The binder covers a surface made of loops, short stretches of strand and helices on a deoxyxylulose-5-phosphate synthase from Actinomycetes, possibly just one domain of the protein. It is an antibody Fv, with VH and VL chains. Every structure and every change in binding described here comes from computer prediction, and nothing has been measured at the bench.

The target sequence: MRQRTHHVCLSCRKGFKRDLGAPAGPCPDCAEAMVEAGEQLAVPPRADRDAWRALTVVLGAGLRFHPECRCCNDGPGYRPRTMREVRERREEAARSGRPLAEVLAEPGPWARI

The starting design: VH: QVQLVQSGAEVKKPGSSVKVSCKASGGSIKKSYISWVRQAPGQGLEWMGWILVSTGLTNYAQKFQGRVIITADESSNTAYMELNSLKSEDTAVYYCAKMRKLPSANPNDPLQLVFEIWGQGTMVTVSS VL: DIVLTQTPLSLPVSLGDQASISCRSSQSLLLLDGSNALHWYLQKPGQSPKLLIYKATNRHSGVPDRFSGSGSGTDFTLKISRVEAEDLGVYFCSQSFTIESFTFGAGTKLELK

Folding the sequences together gives this model.
Amino acid sequence: MRQRTHHVCLSCRKGFKRDLGAPAGPCPDCAEAMVEAGEQLAVPPRADRDAWRALTVVLGAGLRFHPECRCCNDGPGYRPRTMREVRERREEAARSGRPLAEVLAEPGPWARI
Amino acid sequence: QVQLVQSGAEVKKPGSSVKVSCKASGGSIKKSYISWVRQAPGQGLEWMGWILVSTGLTNYAQKFQGRVIITADESSNTAYMELNSLKSEDTAVYYCAKMRKLPSANPNDPLQLVFEIWGQGTMVTVSS
Amino acid sequence: DIVLTQTPLSLPVSLGDQASISCRSSQSLLLLDGSNALHWYLQKPGQSPKLLIYKATNRHSGVPDRFSGSGSGTDFTLKISRVEAEDLGVYFCSQSFTIESFTFGAGTKLELK
Repeated sequence: MRQRTHHVCLSCRKGFKRDLGAPAGPCPDCAEAMVEAGEQLAVPPRADRDAWRALTVVLGAGLRFHPECRCCNDGPGYRPRTMREVRERREEAARSGRPLAEVLAEPGPWARI
Repeated sequence: QVQLVQSGAEVKKPGSSVKVSCKASGGSIKKSYISWVRQAPGQGLEWMGWILVSTGLTNYAQKFQGRVIITADESSNTAYMELNSLKSEDTAVYYCAKMRKLPSANPNDPLQLVFEIWGQGTMVTVSS
Repeated sequence: DIVLTQTPLSLPVSLGDQASISCRSSQSLLLLDGSNALHWYLQKPGQSPKLLIYKATNRHSGVPDRFSGSGSGTDFTLKISRVEAEDLGVYFCSQSFTIESFTFGAGTKLELK
């Protein structure tokens, strides 16, 4: 059984399904390099610019939407879906000095000073 | 191929703002990351931020957060950088640069960008 | 922030000499695919910077083969096998480990003795 994954073009705001393990290639529409986002991404509507901005930050940090293999049927863990969530985590990463990739994956809230 | 032409030199007083333009020709910036980088006289290079033109997503260096605004206008194929509350330390040449995405053989690598095409630079002098 | 330390800061040469410039990173720039997020730029007098080498070892289009890059992790080197007059200027290393921050070395001025 072949499992499918989402490759996305962040510039065009489009997703394309590919077989898992296929190399990330050029976007069919614009030829820019695509990102393999993972099997469990709910690809945002193209018109939802806020969701695509948030997705850009998430994927840009190296976070992906793959299933976790350990003992539970959970998805990739928490991922921000809006720029409000992203901004909160950028602020926390700057305040705490922690890597953004770690903070992006946390549902919060955090202690404030 | 793609060329970036910036607006002309500016002389500003402390406390004022400057807005530098970066117009592209020979190709669209619609799907590009555009960065701004500055260089004080006799000094090195300092990245200020970028915009992904297609979504309007911006990312600013922490040093400039709250003072810099990067925008783009797809219809005129032009990016802009506005720096507010100018100080004498902001005297520098300001460059725009079109970024190139670099592929990775590992899908879990962070996205990689490099400064591929640079504008000619815009001198901004801040003096009383 | 990732700090890049270049040595030397000034490199006097005669035309035809071999030149070697070092860049040391405060953290590893090694990516999961085995490449490195370290790049080299040349700024000739009165000009904007230009890309020379990307991902430590790859020459950008139009860059002569007398330029070569090497290194991995934290230590990187740019070599010029036979310096020509057009090679004079300031060389910068730069890191792009994530899209959240980009930093540059202080520069190495390649100049005639």

Residues are numbered sequentially along each chain, without an antibody numbering scheme. Binder residues are marked VH or VL, and unmarked ones belong to the target. Each step is compared with the parent, meaning the best design up to that point.

What happens with VH Leu57Thr/Leu111Phe? In CDR-H2, VH Leu57 lies against Arg53, Thr56, Val57 and Met83, all in helices. In CDR-H3, VH Leu111 rests on Gly60, and their backbones share a hydrogen bond. The pair is expected to reduce affinity sharply. No reliable binding arrangement emerges, so there are no new contacts to inspect. Threonine may cover the helical patch too poorly, or phenylalanine may crowd the approach to Gly60, but the two effects cannot be separated. The parent stays.

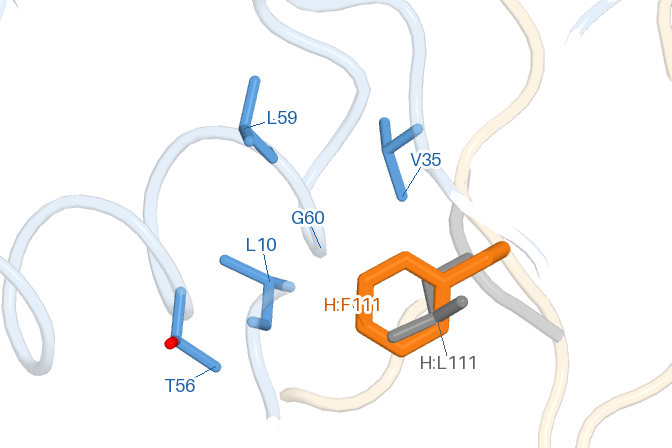
VH Leu111Phe is shown with the old side chain in gray, the new one in orange, and target residues Leu10, Val35, Thr56, Leu59 and Gly60 in blue. In every panel, a dashed line is a polar contact in that particular model; the text counts only contacts that most of the models share.

How does the design respond to VH Phe115Met with VL Asn36Ser? Neither original residue, one in CDR-H3 and the other in CDR-L1, is in steady contact with the target. This step is predicted to be helpful, and both substitutions are carried forward. The new residues make no lasting contact either, so the contacts do not explain the gain. An indirect effect on loop shape is possible, and either substitution could be responsible.

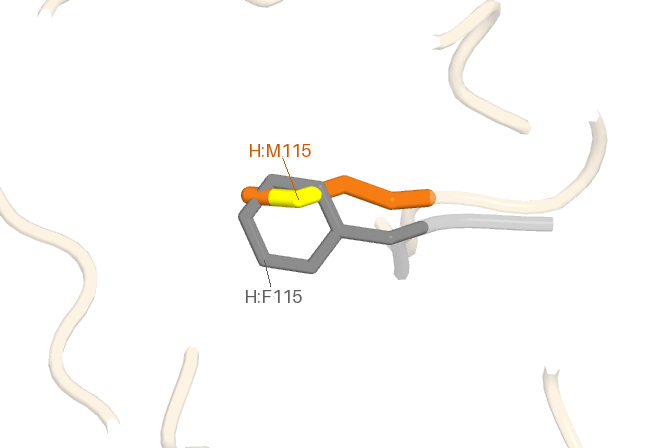
VH Phe115Met is shown, with no target residue near enough to be drawn.

What does VL Glu100Gln do? This CDR-L3 glutamate forms a salt bridge with Arg90 and leans against Leu100 of the target. The substitution is predicted to be very harmful, and the parent is kept. The model can no longer place the binder with confidence. Glutamine has nearly the same size and shape as glutamate but lacks its negative charge, so the likely cause is the loss of the ion pair with Arg90.

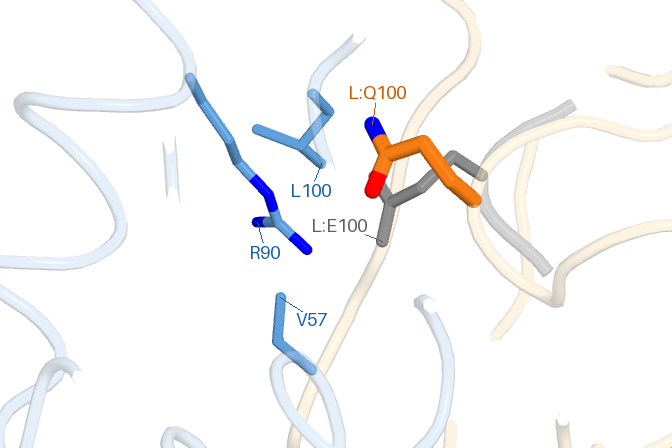
VL Glu100Gln appears with target residues Val57, Arg90 and Leu100.

What comes of VH Val53Tyr with VL Ile99Met? VH Val53, in CDR-H2, has no persistent target contact, while VL Ile99, in CDR-L3, sits against Gly60. Together the substitutions are expected to reduce affinity, and neither is retained. The methionine still meets Gly60, and the tyrosine finds no steady partner. Elsewhere, VH Ser54 loses hydrogen bonds to Ser11 and Arg13, and VH Lys31 trades contact with Cys12 for Glu32. A bulky ring next to VH Ser54 may shift the loop, although the methionine could also contribute.

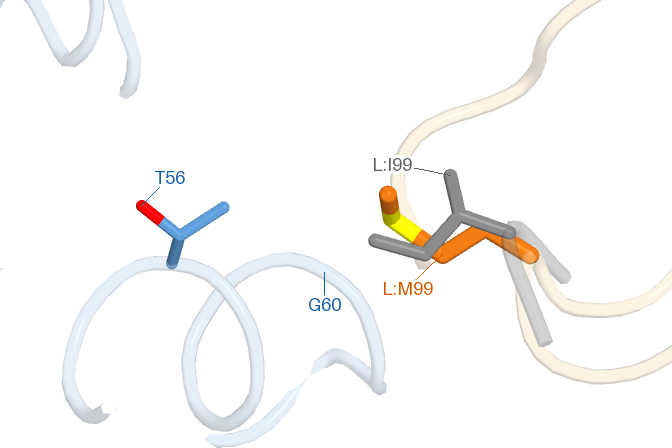
VL Ile99Met is drawn beside target residues Thr56 and Gly60.

How does VH Lys31His/Ala105Ser fare? VH Lys31, in CDR-H1, hydrogen bonds through its backbone to Ser11 and touches Ser11, Cys12 and Cys30. VH Ala105, in CDR-H3, has no regular partner on the target. The step is expected to enhance affinity greatly, and this design becomes the parent. The histidine hydrogen bonds to Ser11 through its side chain and lies against Ser11, Cys30 and Glu32, while the serine makes no steady contact. A compact polar ring may suit these loops better than a long, flexible lysine, but histidine is not tested alone and cannot take sole credit.

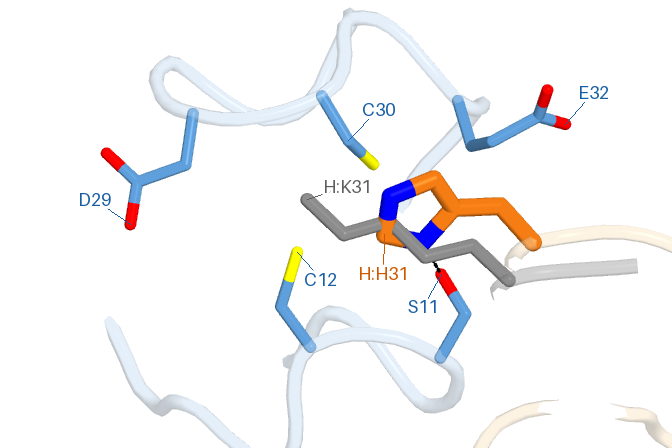
VH Lys31His is shown among target residues Ser11, Cys12, Asp29, Cys30 and Glu32.

What is the effect of VH Ser54Gln/Thr55Trp? In CDR-H2, VH Ser54 hydrogen bonds to the backbone of Ser11, and its own backbone bonds to Arg13 and Arg49. VH Thr55 rests against Arg13 and offers its backbone to Arg53. The prediction is that this pair is severely harmful, so the parent stands. No dependable model of the complex results. Backbone hydrogen bonds require a close approach, and one or both of the larger side chains probably hold the loop too far from the arginines.

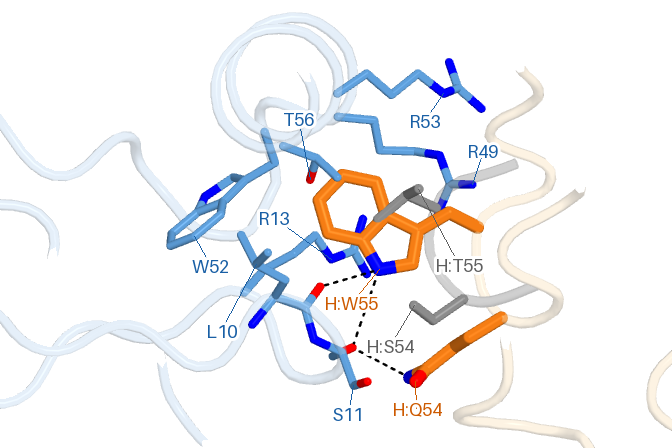
VH Ser54Gln/Thr55Trp appears with target residues including Ser11, Arg13, Arg49, Trp52 and Arg53.

Where does VH His31Asn/Asn59Gln lead? VH His31 has its hydrogen bond to Ser11 and its contacts with Cys30 and Glu32, and VH Asn59, in CDR-H2, lies against Arg90. A large reduction in affinity is expected, and both substitutions are dropped. The new asparagine bonds to Ser11 through its backbone and still touches Cys30, but no longer reaches Glu32. The glutamine forms a hydrogen bond with Arg90. Losing the ring may matter, or the longer glutamine may disturb the arginine that VL Glu100 pairs with. In either case, a new hydrogen bond is no guarantee of a better design.

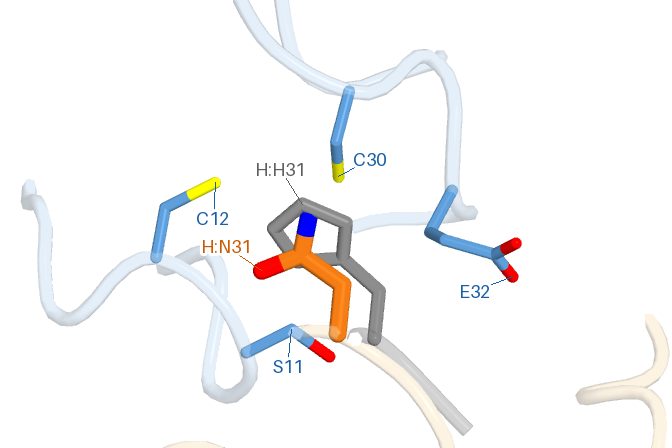
VH His31Asn is drawn with target residues Ser11, Cys12, Cys30 and Glu32.

What follows from VH Lys101Leu? In the starting design this CDR-H3 lysine bonds to Ser11 and forms a salt bridge with Glu32, but in the current parent it only hydrogen bonds to the backbone of Ala33. The substitution is expected to enhance affinity, and it joins the parent. Leucine settles against Ala33, and VH Leu111 gains contacts with Val35 and Leu59. VH His31 now uses its backbone to bond to Ser11, while VH Thr58 and VH Asn59 lose their hold on Arg90. A lysine without its salt bridge is probably costly to shield from water, whereas leucine can extend a nonpolar patch.

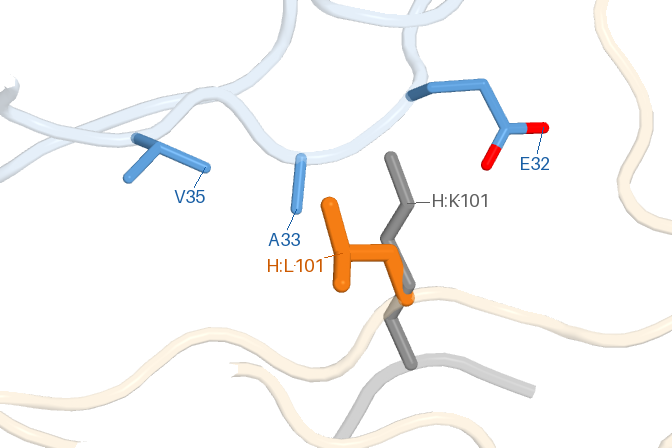
VH Lys101Leu is shown next to target residues Glu32, Ala33 and Val35.

What does VH Pro110Ser/Leu111Tyr bring? In CDR-H3, VH Pro110 only grazes the stretch from Leu59 to Gly62. VH Leu111 contacts Val35, Leu59 and Gly60, with its backbone bonded to that of Gly60. This step is predicted to be harmful and is not adopted. The serine touches Ala61, and VH Pro103 comes against Ala33. The tyrosine keeps the leucine's neighbors, adds Leu10 and hydrogen bonds to the backbone of Thr56, but the backbone bond to Gly60 is gone. The ring may displace the loop, or removing proline may loosen it. Both aromatic residues tried at VH 111 appear in poorer designs, though neither is tested alone.

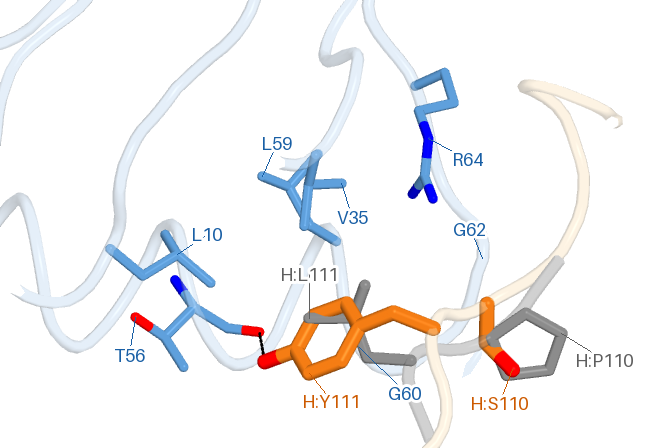
VH Pro110Ser/Leu111Tyr appears with target residues including Leu10, Val35, Thr56, Leu59 and Gly60.

How does VH His31Thr/Gly56Trp compare? VH His31 now makes hydrogen bonds with Ser11 and touches Cys12 and Cys30, while VH Gly56, in CDR-H2, just brushes Arg53. The pair is predicted to be harmless but offers no gain, so the parent remains. Threonine preserves the backbone bond to Ser11 and the contact with Cys30. Tryptophan scarcely meets Arg53, suggesting that its bulk points away from the interface. A ring at VH 31 thus seems dispensable in this parent. The earlier asparagine makes the same contacts as threonine, which casts some suspicion on VH Asn59Gln in that step, although the parents differ.

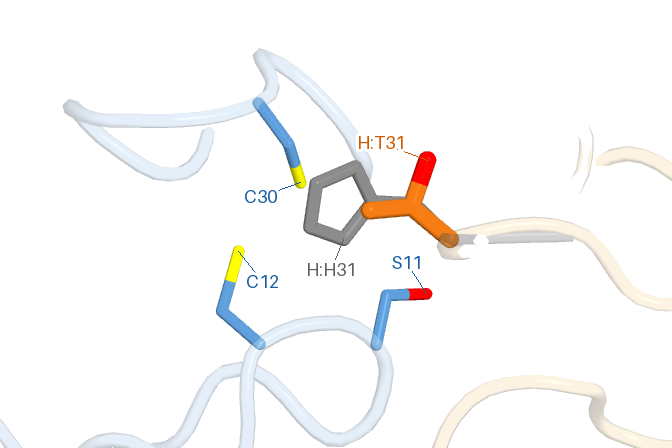
VH His31Thr is drawn beside target residues Ser11, Cys12 and Cys30.

What about VH Thr58Glu? This CDR-H2 threonine has only a glancing contact with Arg90 in the parent. Affinity is expected to stay about the same, and the substitution is left out. Glutamate is just as marginal a neighbor of Arg90 and forms no salt bridge. An opposite charge in the vicinity is apparently of little use unless the side chain is positioned to pair with it.

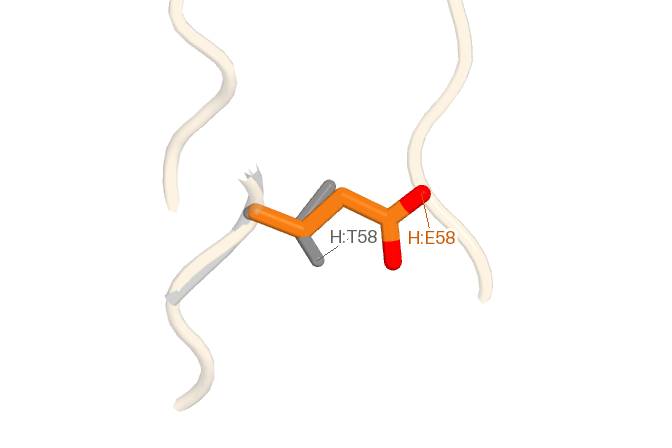
VH Thr58Glu is shown, with no target residue within drawing distance.

What results from VH Leu57Phe? The leucine still occupies the helical patch of Arg53, Thr56, Val57 and Met83. On its own, this substitution is expected to reduce affinity, so leucine stays. Phenylalanine touches the same residues, but VH Ser54 loses its backbone bond to Arg49. VH His31 also exchanges its backbone bond to Ser11 for a side-chain one and picks up Glu32, and VH Leu52 meets Ser11. The larger, rigid ring probably nudges CDR-H2 out of position. Taken with the earlier threonine, whose effect is not isolated, this suggests a patch suited to leucine's size and shape.

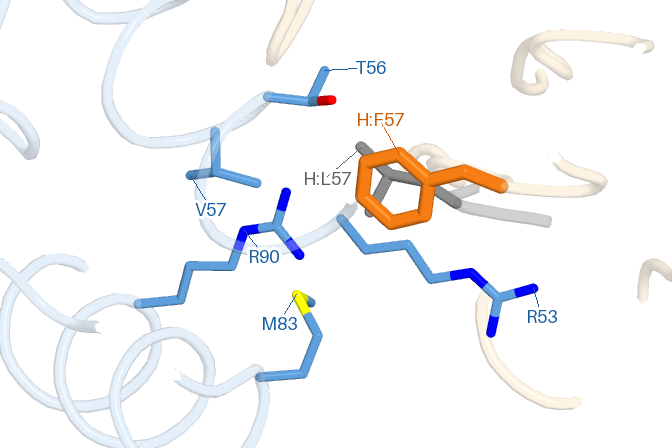
VH Leu57Phe appears among target residues Arg53, Thr56, Val57, Met83 and Arg90.

What happens with VH Leu52Gln? This CDR-H2 leucine makes a nonpolar contact with Leu10. The substitution is predicted to be harmless, with no advantage that would displace the parent. Glutamine leaves Leu10 to touch Thr56 and hydrogen bond with it, and VH Thr55 gains contact with Arg53. The site offers both a nonpolar and a polar partner, and the exchange seems roughly even.

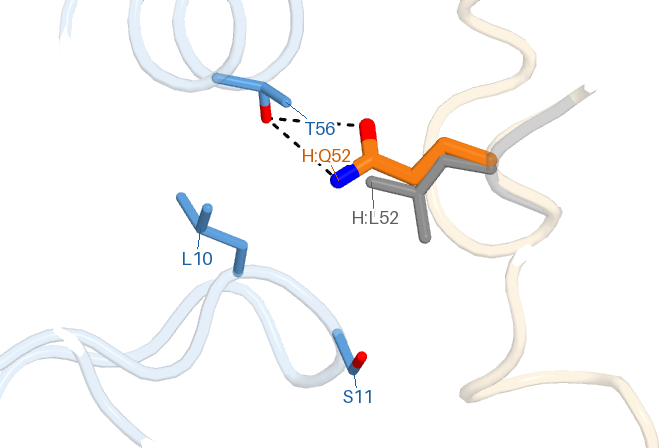
VH Leu52Gln is drawn with target residues Leu10, Ser11 and Thr56.

How does the design take VH Tyr33Asn? The CDR-H1 tyrosine only skims Leu10 and Thr56. Little change in affinity is expected, and the parent is retained. Asparagine has no steady contact with the target, so the ring's light touch probably contributes little.

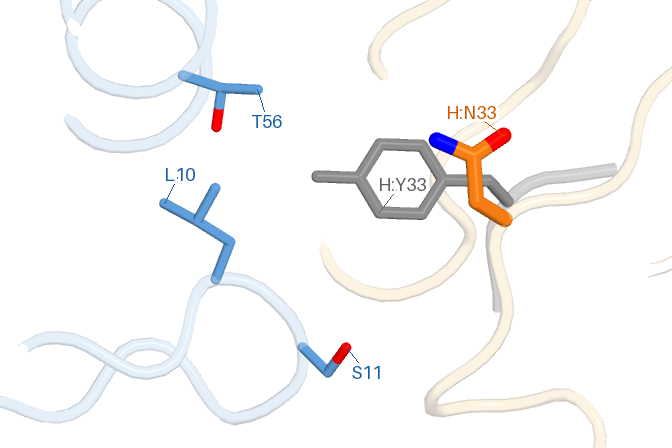
VH Tyr33Asn is shown near target residues Leu10, Ser11 and Thr56.

What is the result of VH Pro103Asp? This CDR-H3 proline lies at the fringe of the interface, in faint contact with Ala33. The substitution is predicted to be neutral and is not carried forward. Aspartate is equally loosely associated with Ala33. The position is probably exposed enough to accept a charge, and the loop does not appear to need this proline.

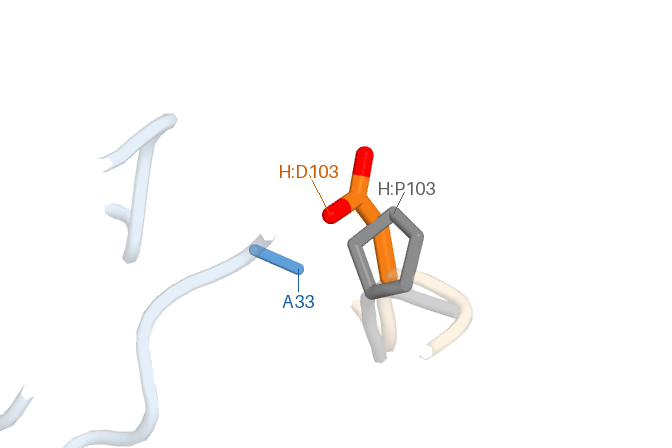
VH Pro103Asp appears beside target residue Ala33.

The best design overall carries VH Lys31His/Lys101Leu/Ala105Ser/Phe115Met and VL Asn36Ser. It is expected to bind much more strongly than the starting design, and its interface is modelled with confidence.

Its sequence: VH: QVQLVQSGAEVKKPGSSVKVSCKASGGSIKHSYISWVRQAPGQGLEWMGWILVSTGLTNYAQKFQGRVIITADESSNTAYMELNSLKSEDTAVYYCAKMRLLPSSNPNDPLQLVMEIWGQGTMVTVSS VL: DIVLTQTPLSLPVSLGDQASISCRSSQSLLLLDGSSALHWYLQKPGQSPKLLIYKATNRHSGVPDRFSGSGSGTDFTLKISRVEAEDLGVYFCSQSFTIESFTFGAGTKLELK

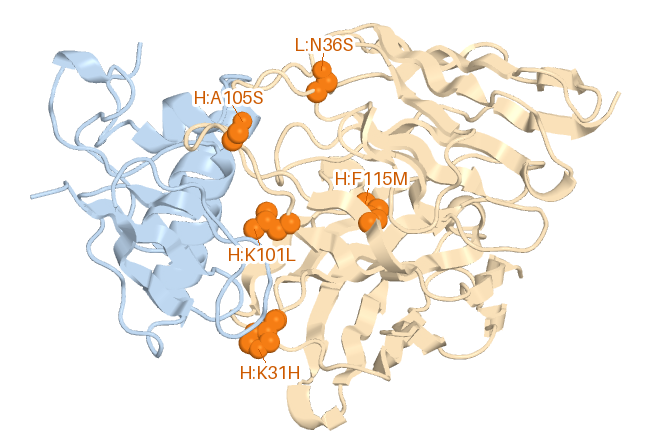
The whole final complex is shown with the target in pale blue, the binder in pale orange, and side chains that differ from the start as orange spheres.

For this target, the predictions favor a negative charge at VL 100 to pair with Arg90, and a leucine at VH 57 against Arg53, Thr56, Val57 and Met83. They favor small residues at VH 54 and 55, where the backbone bonds to Arg13, Arg49 and Arg53. In CDR-H3, leucines suit VH 101, against Ala33, and VH 111, against Val35, Leu59 and Gly60. The final model also has VH Lys98 paired with Glu32, and the backbones of VH Pro107 and VH Asp109 bonded to Arg64, though these positions are untested. At VH 31, histidine or threonine serves, each keeping a bond to Ser11 and contact with Cys30.

The predictions argue against neutralizing VL Glu100 or putting phenylalanine at VH 57. Less firmly, because the substitutions come in pairs, they discourage added bulk at VH 53 to 55, aromatic rings at VH 111 and glutamine at VH 59. VH 33, 52, 56, 58 and 103 tolerate the changes tried without gaining from them. Overall, the predictions favor side chains that fit while leaving the backbone hydrogen bonds intact over larger ones that merely reach more of the target.